Side-chain requirements of a minibinder for a Bacillus DUF3284 protein

The starting design is a helical minibinder of 63 residues that rests its second and third helices against a DUF3284 domain-containing protein from Bacillus. All structures and binding effects described here, however plausible, are computed predictions and not measurements.

Target sequence: MADFQTSITIDKPLNEVFAFMVNLENSPEFMPNVIKSEKITDGPTSAGTKYLETRYISGRETQAEVVFTGFKENRSYTVNSETNGFGVIFHYTFQEVDEATRVELTATIETTGLMMKLTKPLLVKMIKREDGNQLQYLKDVLEEN

Starting binder sequence: SITMKSLKKFARELADAGDAPGKQVMDAVLMIFNVYEDNNGSDDEDLLQQGKEVLTKIQEAMQ

The predicted pose of the binder on its target:
């Protein structure tokens, strides 16, 4: 069950949209709170690929590992991150619509233990405020000439 | 009325009162409130009320 879902249609070829997004070093271009994201594993992108993501929160840099837990070239991928006792799962799917690309993001926030579970409504709102507009920013960046 | 300052104070007091698992939860809540402030959450009355309700439930769970 998804905690939130958003989608957008981008007037660009699917392979270009997919290639841009799957290189997480591009994340700062459409995720304003990401300062940088650096690949820390070797080889081509696949399940198990990891990035070290740096975010700016209340005047401080905070780092988290982002791991690809699913990857299907030009179709979909899943990235997981975990910090402060909760996990965030983003699943992206890509569909060709005419000569454009439909991108869907499905987000799931996972909590462990009763007390952390009580925080889930706050966590969902936090993640939605941080990352919920990313697809609109992505569209703006990719369609800019 | 509920303010982001009062919510953070409440969360910090709960963090000081809890054991290690409780402290981890309250550290996460403080980070959440910091993110809310970065995104104009201090003016969102529904968000502030929800924050208070969650903190109250956590306080009850700690007892």
């Amino acid at each position: 069950m998804a905690d939130f879902q958003t989608s957008i249609t981008i007037d660009k070829p699917l392979n270009e949209v997919f290639a841009f997004m799957v290189n997480l070093e591009n994340s700062p271009e459409f995720m304003p709170n990401v300062i940088k994201s650096e690949k820390i594993t070797d080889g081509p992108t696949s399940a198990g690929t990891k990035y070290l993501e740096t975010r700016y929160i209340s005047g401080r840099e905070t780092q988290a590992e982002v791991v690809f837990t699913g990857f299907k070239e030009n179709r979909s991928y899943t990235v997981n991150s975990e910090t402060n006792g909760f996990g965030v799962i983003f699943h992206y799917t890509f569909q060709e619509v005419d000569e454009a690309t439909r991108v869907e993001l499905t987000a799931t926030i996972e909590t462990t233990g009763l007390m952390m579970k009580l925080t889930k409504p706050l966590l969902v709102k936090m993640i939605k405020r941080e990352d919920g507009n990313q697809l609109q920013y992505l569209k703006d960046v990719l369609e800019e000439n | 009325s509920i303010t982001m300052k009062s919510l953070k104070k409440f969360a910090r007091e709960l963090a000081d009162a809890g054991d290690a698992p409780g402290k981890q939860v309250m550290d996460a809540v403080l980070m959440i409130f910091n993110v809310y402030e970065d995104n104009n959450g201090s003016d969102d009355e529904d968000l502030l009320q929800q924050g208070k309700e969650v903190l109250t439930k956590i306080q009850e769970a700690m007892q």

The site follows a helical stretch of the target, from a hydrophobic surface at M115, M116, L118 and L122 to the charged K125, R129 and E130. Binder helix 2 runs along this stretch and also reaches neighbouring strands and loops, around target F86, I57 and S58. Helix 3 lies beside it, against target L118, L122 and K125. Each variant is made from, and compared with, the best design so far, initially the starting design.

V29Y+Q50Y replaces binder V29, which sits against target T119, and Q50, which touches target L122 and hydrogen bonds to K125. Predicted binding under these mutations is severely impaired. No reliable pose emerges; the tyrosines may be too bulky, but neither can be blamed individually.

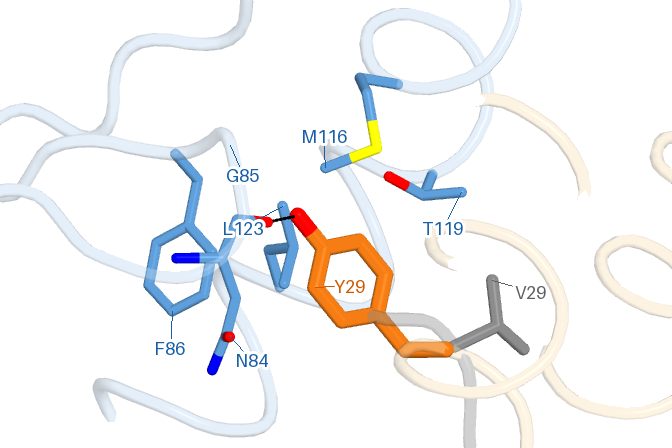
V29Y near target F86, M116, T119 and L123, with the old side chain gray, the new one orange and target residues blue. Throughout, dashed lines are the polar contacts of just the one model drawn; the description keeps to bonds found in a majority of the models.

V35I+M62W enlarges binder V35, which meets target I57, M126 and E130, and M62, which touches target M115 from the end of helix 3. For this variant, the modelled interface is far worse. The binder cannot be placed with confidence, so crowding at either position is only a possible explanation.

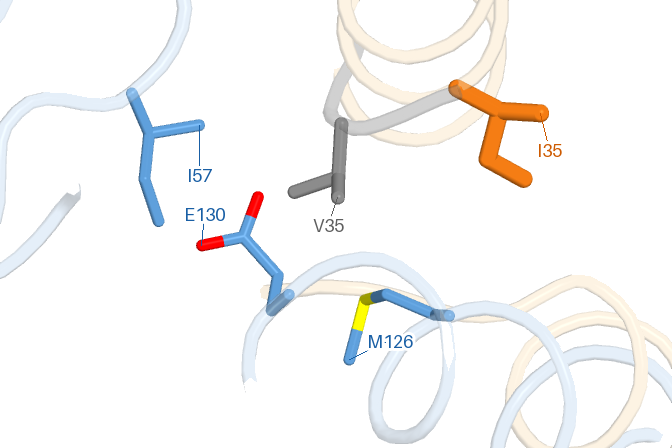
V35I laid onto the earlier design's pose, with target I57, M126 and E130.

P21L+V25F alters two helix 2 residues: P21, which has no lasting target contact, and V25, which lies against target M115 and M116. The variant looks like a much worse binder in the prediction. There is no dependable pose to inspect, though the phenylalanine may not fit, or losing the proline may alter the helix.

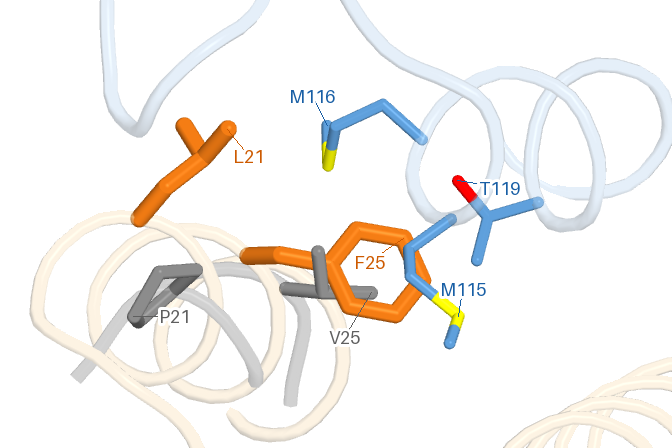
P21L+V25F with target M115, M116 and T119.

A28N puts an amide on helix 2 where alanine touches target M116. The mutation leaves predicted binding about where it was. N28 hydrogen bonds to the backbone of target N84, while contacts from binder M31 to target F86 and from binder D38 to target S58 disappear, so gains and losses may cancel. It is not carried forward.

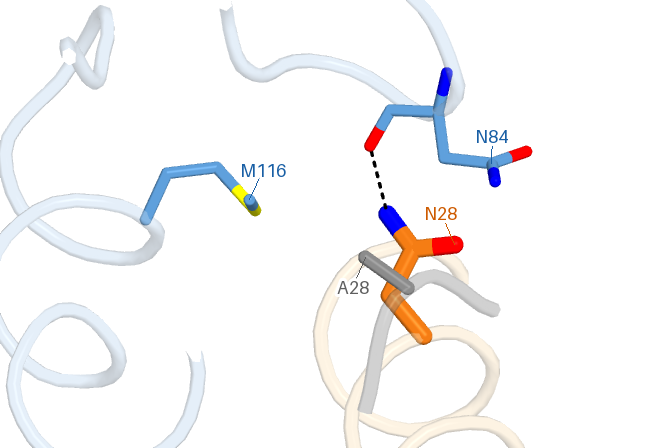
A28N with target N84 and M116.

V54Y replaces a helix 3 valine that rests on target L122. The computed effect on target engagement is a large reduction. No trustworthy pose remains, and a reasonable inference is that the space beside target L122 cannot take an aromatic ring at this position.

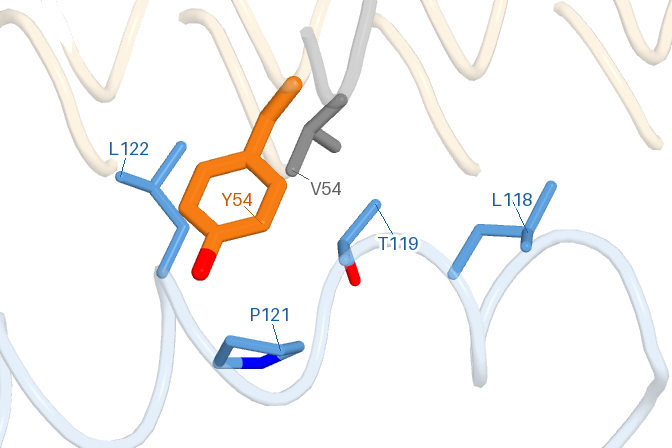
V54Y with target L118, T119, P121 and L122.

I32Y+Y36F changes the central face of helix 2. Binder I32 contacts target L122, L123 and M126, while Y36 lies against target L122, K125, M126 and R129 and hydrogen bonds to the L122 backbone. Per the model, binding moves neither up nor down appreciably. Y32 retains only target L122, and F36 keeps target K125, M126 and R129 without the hydrogen bond. New contacts elsewhere, such as binder L47 with target K125, may compensate. The starting design stays.

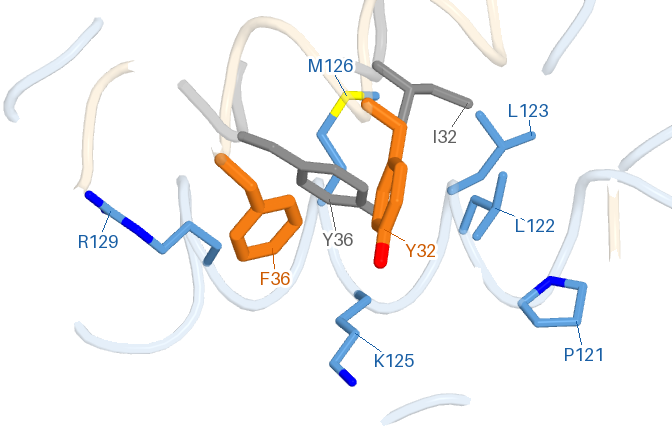
I32Y+Y36F with target L122, L123, K125, M126 and R129.

V25A+Q50L shrinks the binder valine beside target M115 and M116 and replaces the glutamine that touches target L122 and hydrogen bonds to K125. Predicted binding under this pair is greatly improved. A25 keeps target M115, L50 covers target P121 and L122, and binder V29, L47 and A61 gain contacts with target L122, K125 and M115, respectively. Several polar links are lost, including the salt bridge from binder D44 to target R129. A closer hydrophobic fit probably outweighs them, although the share of each mutation is unknown. Both are carried forward.

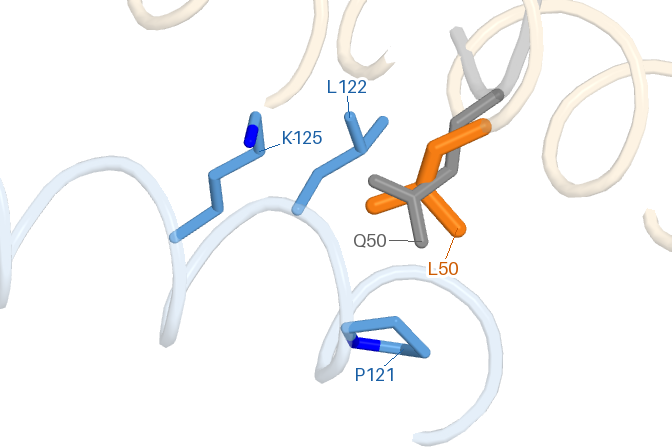
Q50L with target P121, L122 and K125.

F33S+D44P changes binder F33, which grazes target L122 from helix 2, and the loop residue D44, now only just within reach of target K125 and R129. For this variant, the interface is predicted to bind far worse. No convincing pose is obtained. Since both residues are peripheral, the damage may lie in the binder's own fold.

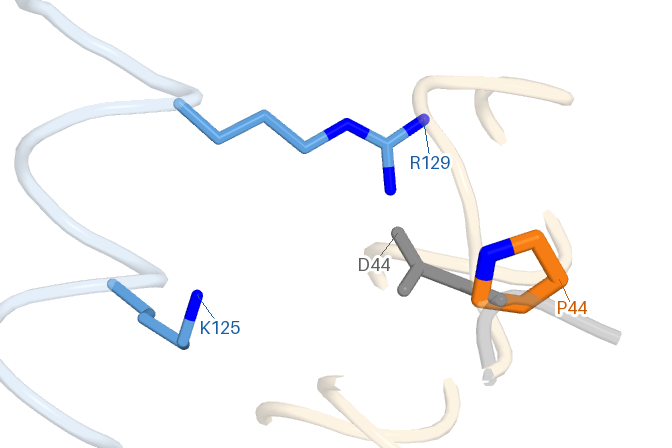
D44P with target K125 and R129.

Y36F+L47F removes the hydroxyl of binder Y36, now hydrogen bonded to the backbone of target K125, and enlarges L47, which touches that lysine from helix 3. As modelled, the variant looks like neither a better nor a worse binder. F36 still lies against target K125, M126 and R129, and F47 adds target L122. The ring at position 36 seems to matter more than its hydroxyl. Neither mutation is kept.

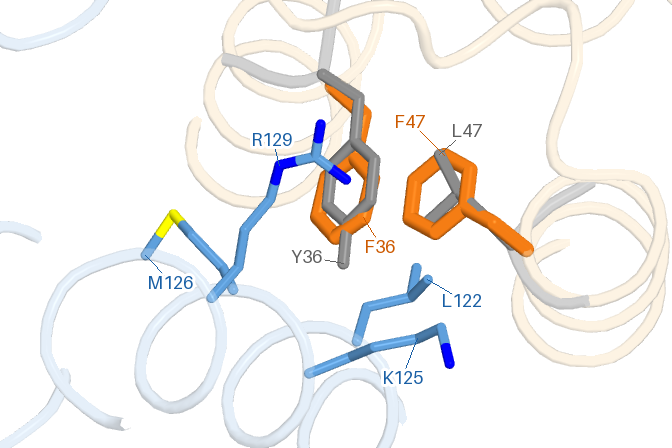
Y36F+L47F with target L122, K125, M126 and R129.

D44P+A61I replaces the binder's loop aspartate near target K125 and R129, along with a helix 3 alanine touching target M115. The pair impairs predicted binding. I61 reaches target L114 as well as M115, and binder D46 forms a salt bridge with target K125, but P44 makes no stable contact and binder N39 loses its backbone hydrogen bond to target R129. Proline may distort the loop, though this variant does not isolate it.

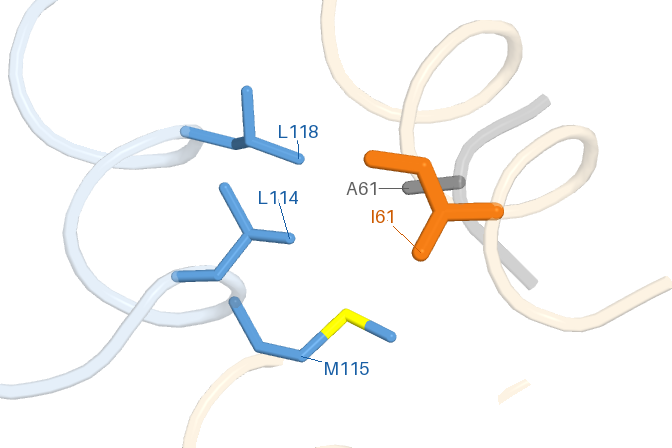
A61I with target L114, M115 and L118.

I58K introduces a charge on helix 3 where isoleucine meets target L118. Modelled target engagement is reduced. K58 keeps that contact and adds hydrogen bonds to target T119 and the M115 backbone, yet these probably fail to repay the cost of drawing a charged group out of water into a largely hydrophobic patch.

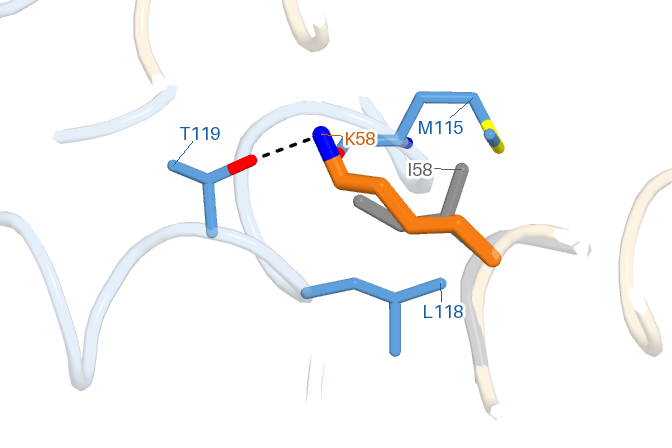
I58K with target M115, L118 and T119.

N39R lengthens a helix 2 residue whose backbone hydrogen bonds to target R129. Per the model, binding moves upward. R39 keeps that bond, forms a salt bridge with target E130, and hydrogen bonds to target N33 and the Y56 backbone. Nearby, binder V35 and D38 come against target I57, and D38 regains a hydrogen bond to the backbone of target S58. Arginine appears to offer both the reach and the charge for this polar region. N39R joins V25A+Q50L in the best design so far.

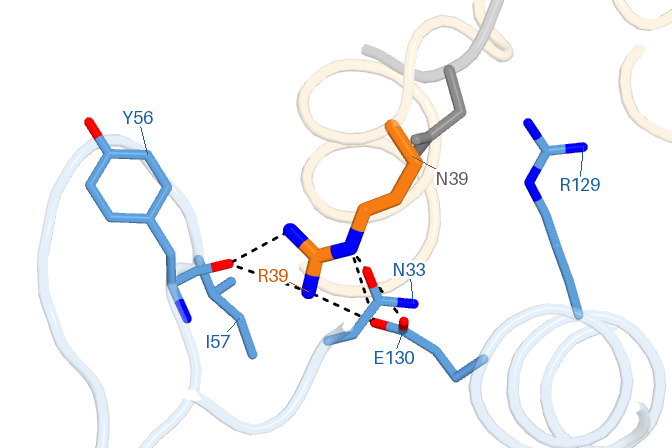
N39R with target N33, Y56, I57, R129 and E130.

R39H exchanges that arginine, with its links to target N33, Y56, R129 and E130, for histidine. Binding under R39H is predicted to be impaired. H39 retains the backbone bond to target R129 and hydrogen bonds to E130, but the salt bridge and the links to target N33 and Y56 are gone. A shorter, mostly uncharged side chain presumably cannot span these partners.

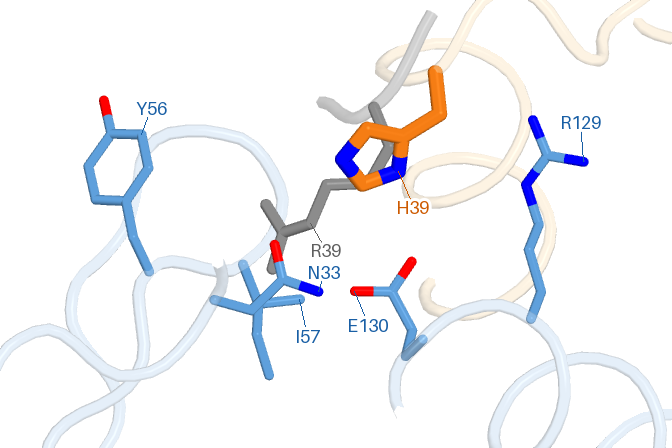
R39H with target N33, Y56, I57, R129 and E130.

D44N neutralizes the binder loop residue that lies at the fringe of target K125 and R129. For this variant, the computed interface binds worse. N44 has no persistent target contact, and the contacts explain little. The aspartate may attract the two positive side chains at a distance, or help to shape the loop.

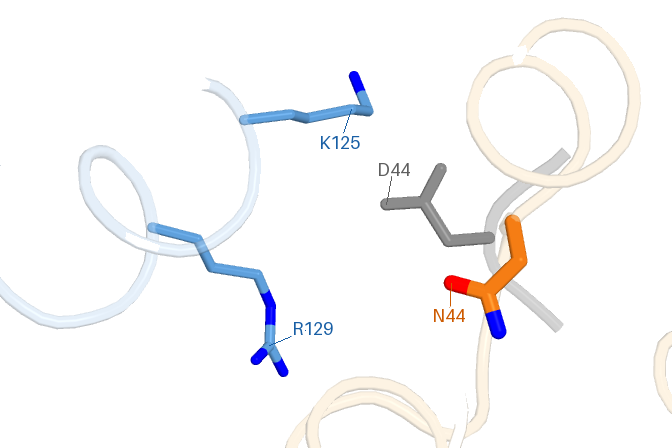
D44N with target K125 and R129.

V35A+V54N replaces two binder valines, V35 against target I57, M126 and E130, and V54 against target L122. In the prediction, the variant looks like a far worse binder. A35 retains only target M126, and binder R39 loses its hydrogen bond to target Y56. N54 stays on target L122 and bonds to the L118 backbone. Lost packing at position 35 and an amide against leucine at position 54 could both contribute.

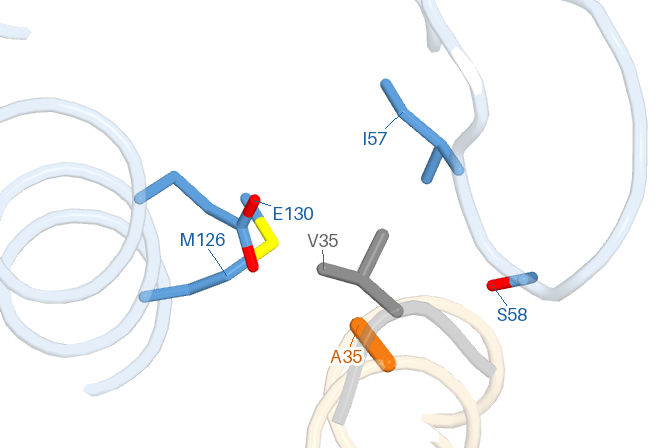
V35A with target I57, S58, M126 and E130.

R39H+K52Y changes the binder arginine spanning target N33, Y56 and E130, together with a helix 3 lysine that makes no regular target contact. The combination weakens predicted binding. H39 again loses the longer links, and Y52 does not engage the target. Given the result for R39H alone, loss of the arginine is the likely cause.

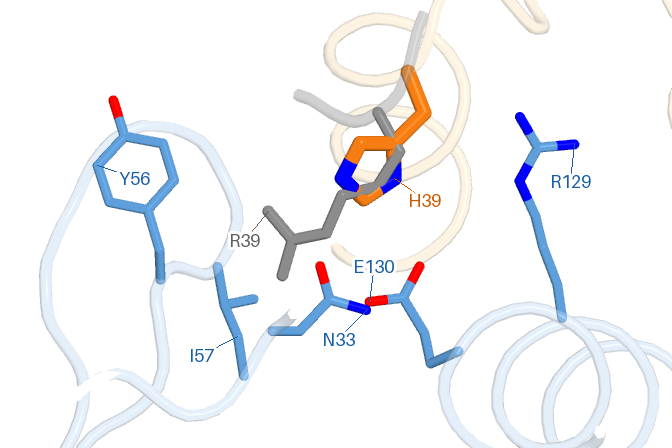
R39H, from R39H+K52Y, with target N33, Y56, I57, R129 and E130.

V35T+R39L makes binder position 35 more polar beside target I57, M126 and E130, and replaces the arginine bonded to target N33, Y56 and E130. The expected effect is reduced target engagement. T35 only brushes its neighbours, and L39 merely leans on target R129. Leucine cannot form the side-chain bonds of arginine, though looser packing at position 35 may share the blame.

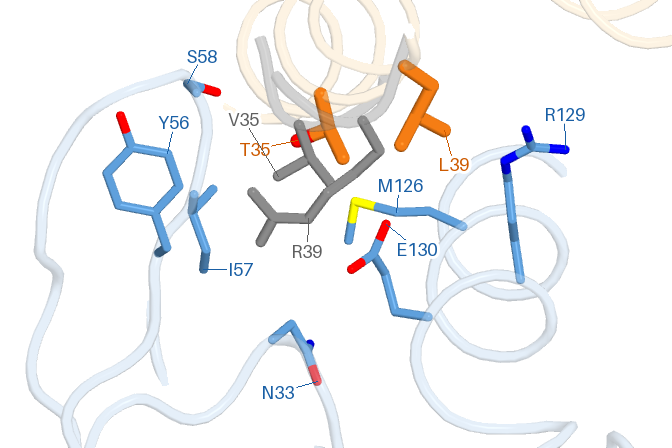
V35T+R39L with target N33, Y56, I57, M126, R129 and E130.

D38L replaces a helix 2 aspartate that touches target I57 and hydrogen bonds to the S58 backbone. Per the model, binding moves downward. L38 lies against target S58 and G59 without that bond, while binder V35 loses target I57 and binder R39 loses target Y56. The aspartate may therefore help hold its neighbours in register with the target strand.

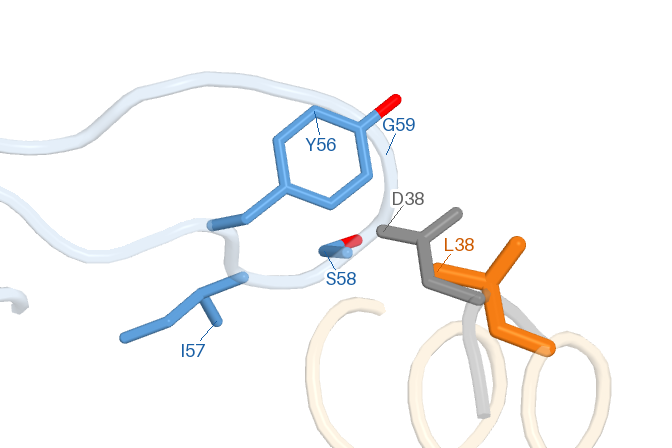
D38L with target Y56, I57, S58 and G59.

L47M substitutes a more flexible side chain for the helix 3 leucine beside target K125. Predicted binding under L47M is essentially preserved. M47 makes the same contact, although binder V35 loses target E130 and binder Y36 loses its bond to the backbone of target K125. The position seems to accept several hydrophobic shapes, and the leucine is retained.

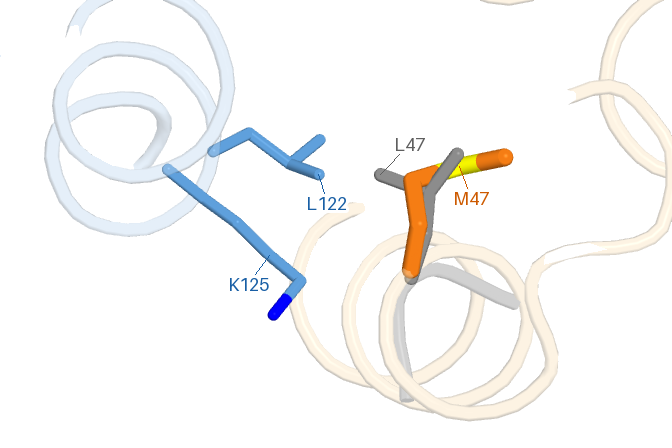
L47M with target L122 and K125.

The best design overall carries V25A+Q50L+N39R. Its interface is modelled with confidence, and it is predicted to bind far better than the starting design.

Final binder sequence: SITMKSLKKFARELADAGDAPGKQAMDAVLMIFNVYEDRNGSDDEDLLQLGKEVLTKIQEAMQ

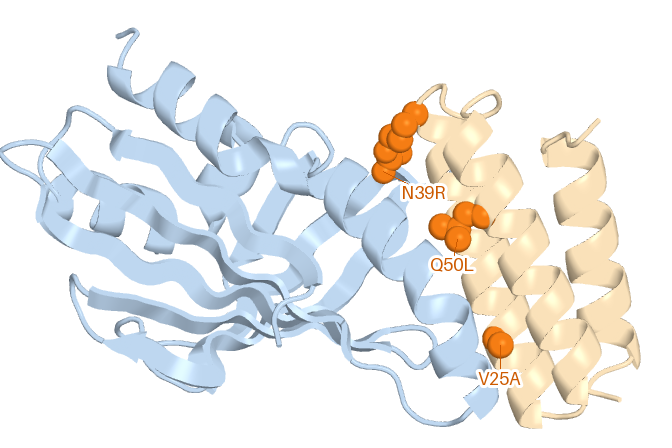
The whole final complex, with the target pale blue, the binder pale orange and the side chains that differ from the start as orange spheres.

For this target, the predictions favor a compact hydrophobic face bordered by specific polar contacts. Binder V29, I32, L50 and V54 surround target L122, binder V35 fits among target I57, M126 and E130, and binder I58 covers target L118. Alanine at binder position 25 and leucine at 50 are favored as a pair. At the polar end, the preferred binder residues are arginine at 39, reaching target N33, Y56 and E130, aspartate at 38, bonding to the backbone of target S58, and aspartate at 44, near the target's positive side chains. Binder position 36 appears to accept either tyrosine or phenylalanine, and position 47 several hydrophobic residues.

The predictions disfavor tyrosine at binder position 54, lysine at 58, and removal of the charges at 38, 39 or 44. Paired mutations also suggest, less directly, avoiding added bulk at 25, aromatic rings at 29 and 50, replacement of the valine at 35, and proline at 44. An extra hydrogen bond does not by itself improve predicted binding: polar groups are favored where the target is polar, and closely fitting nonpolar side chains along its hydrophobic surface.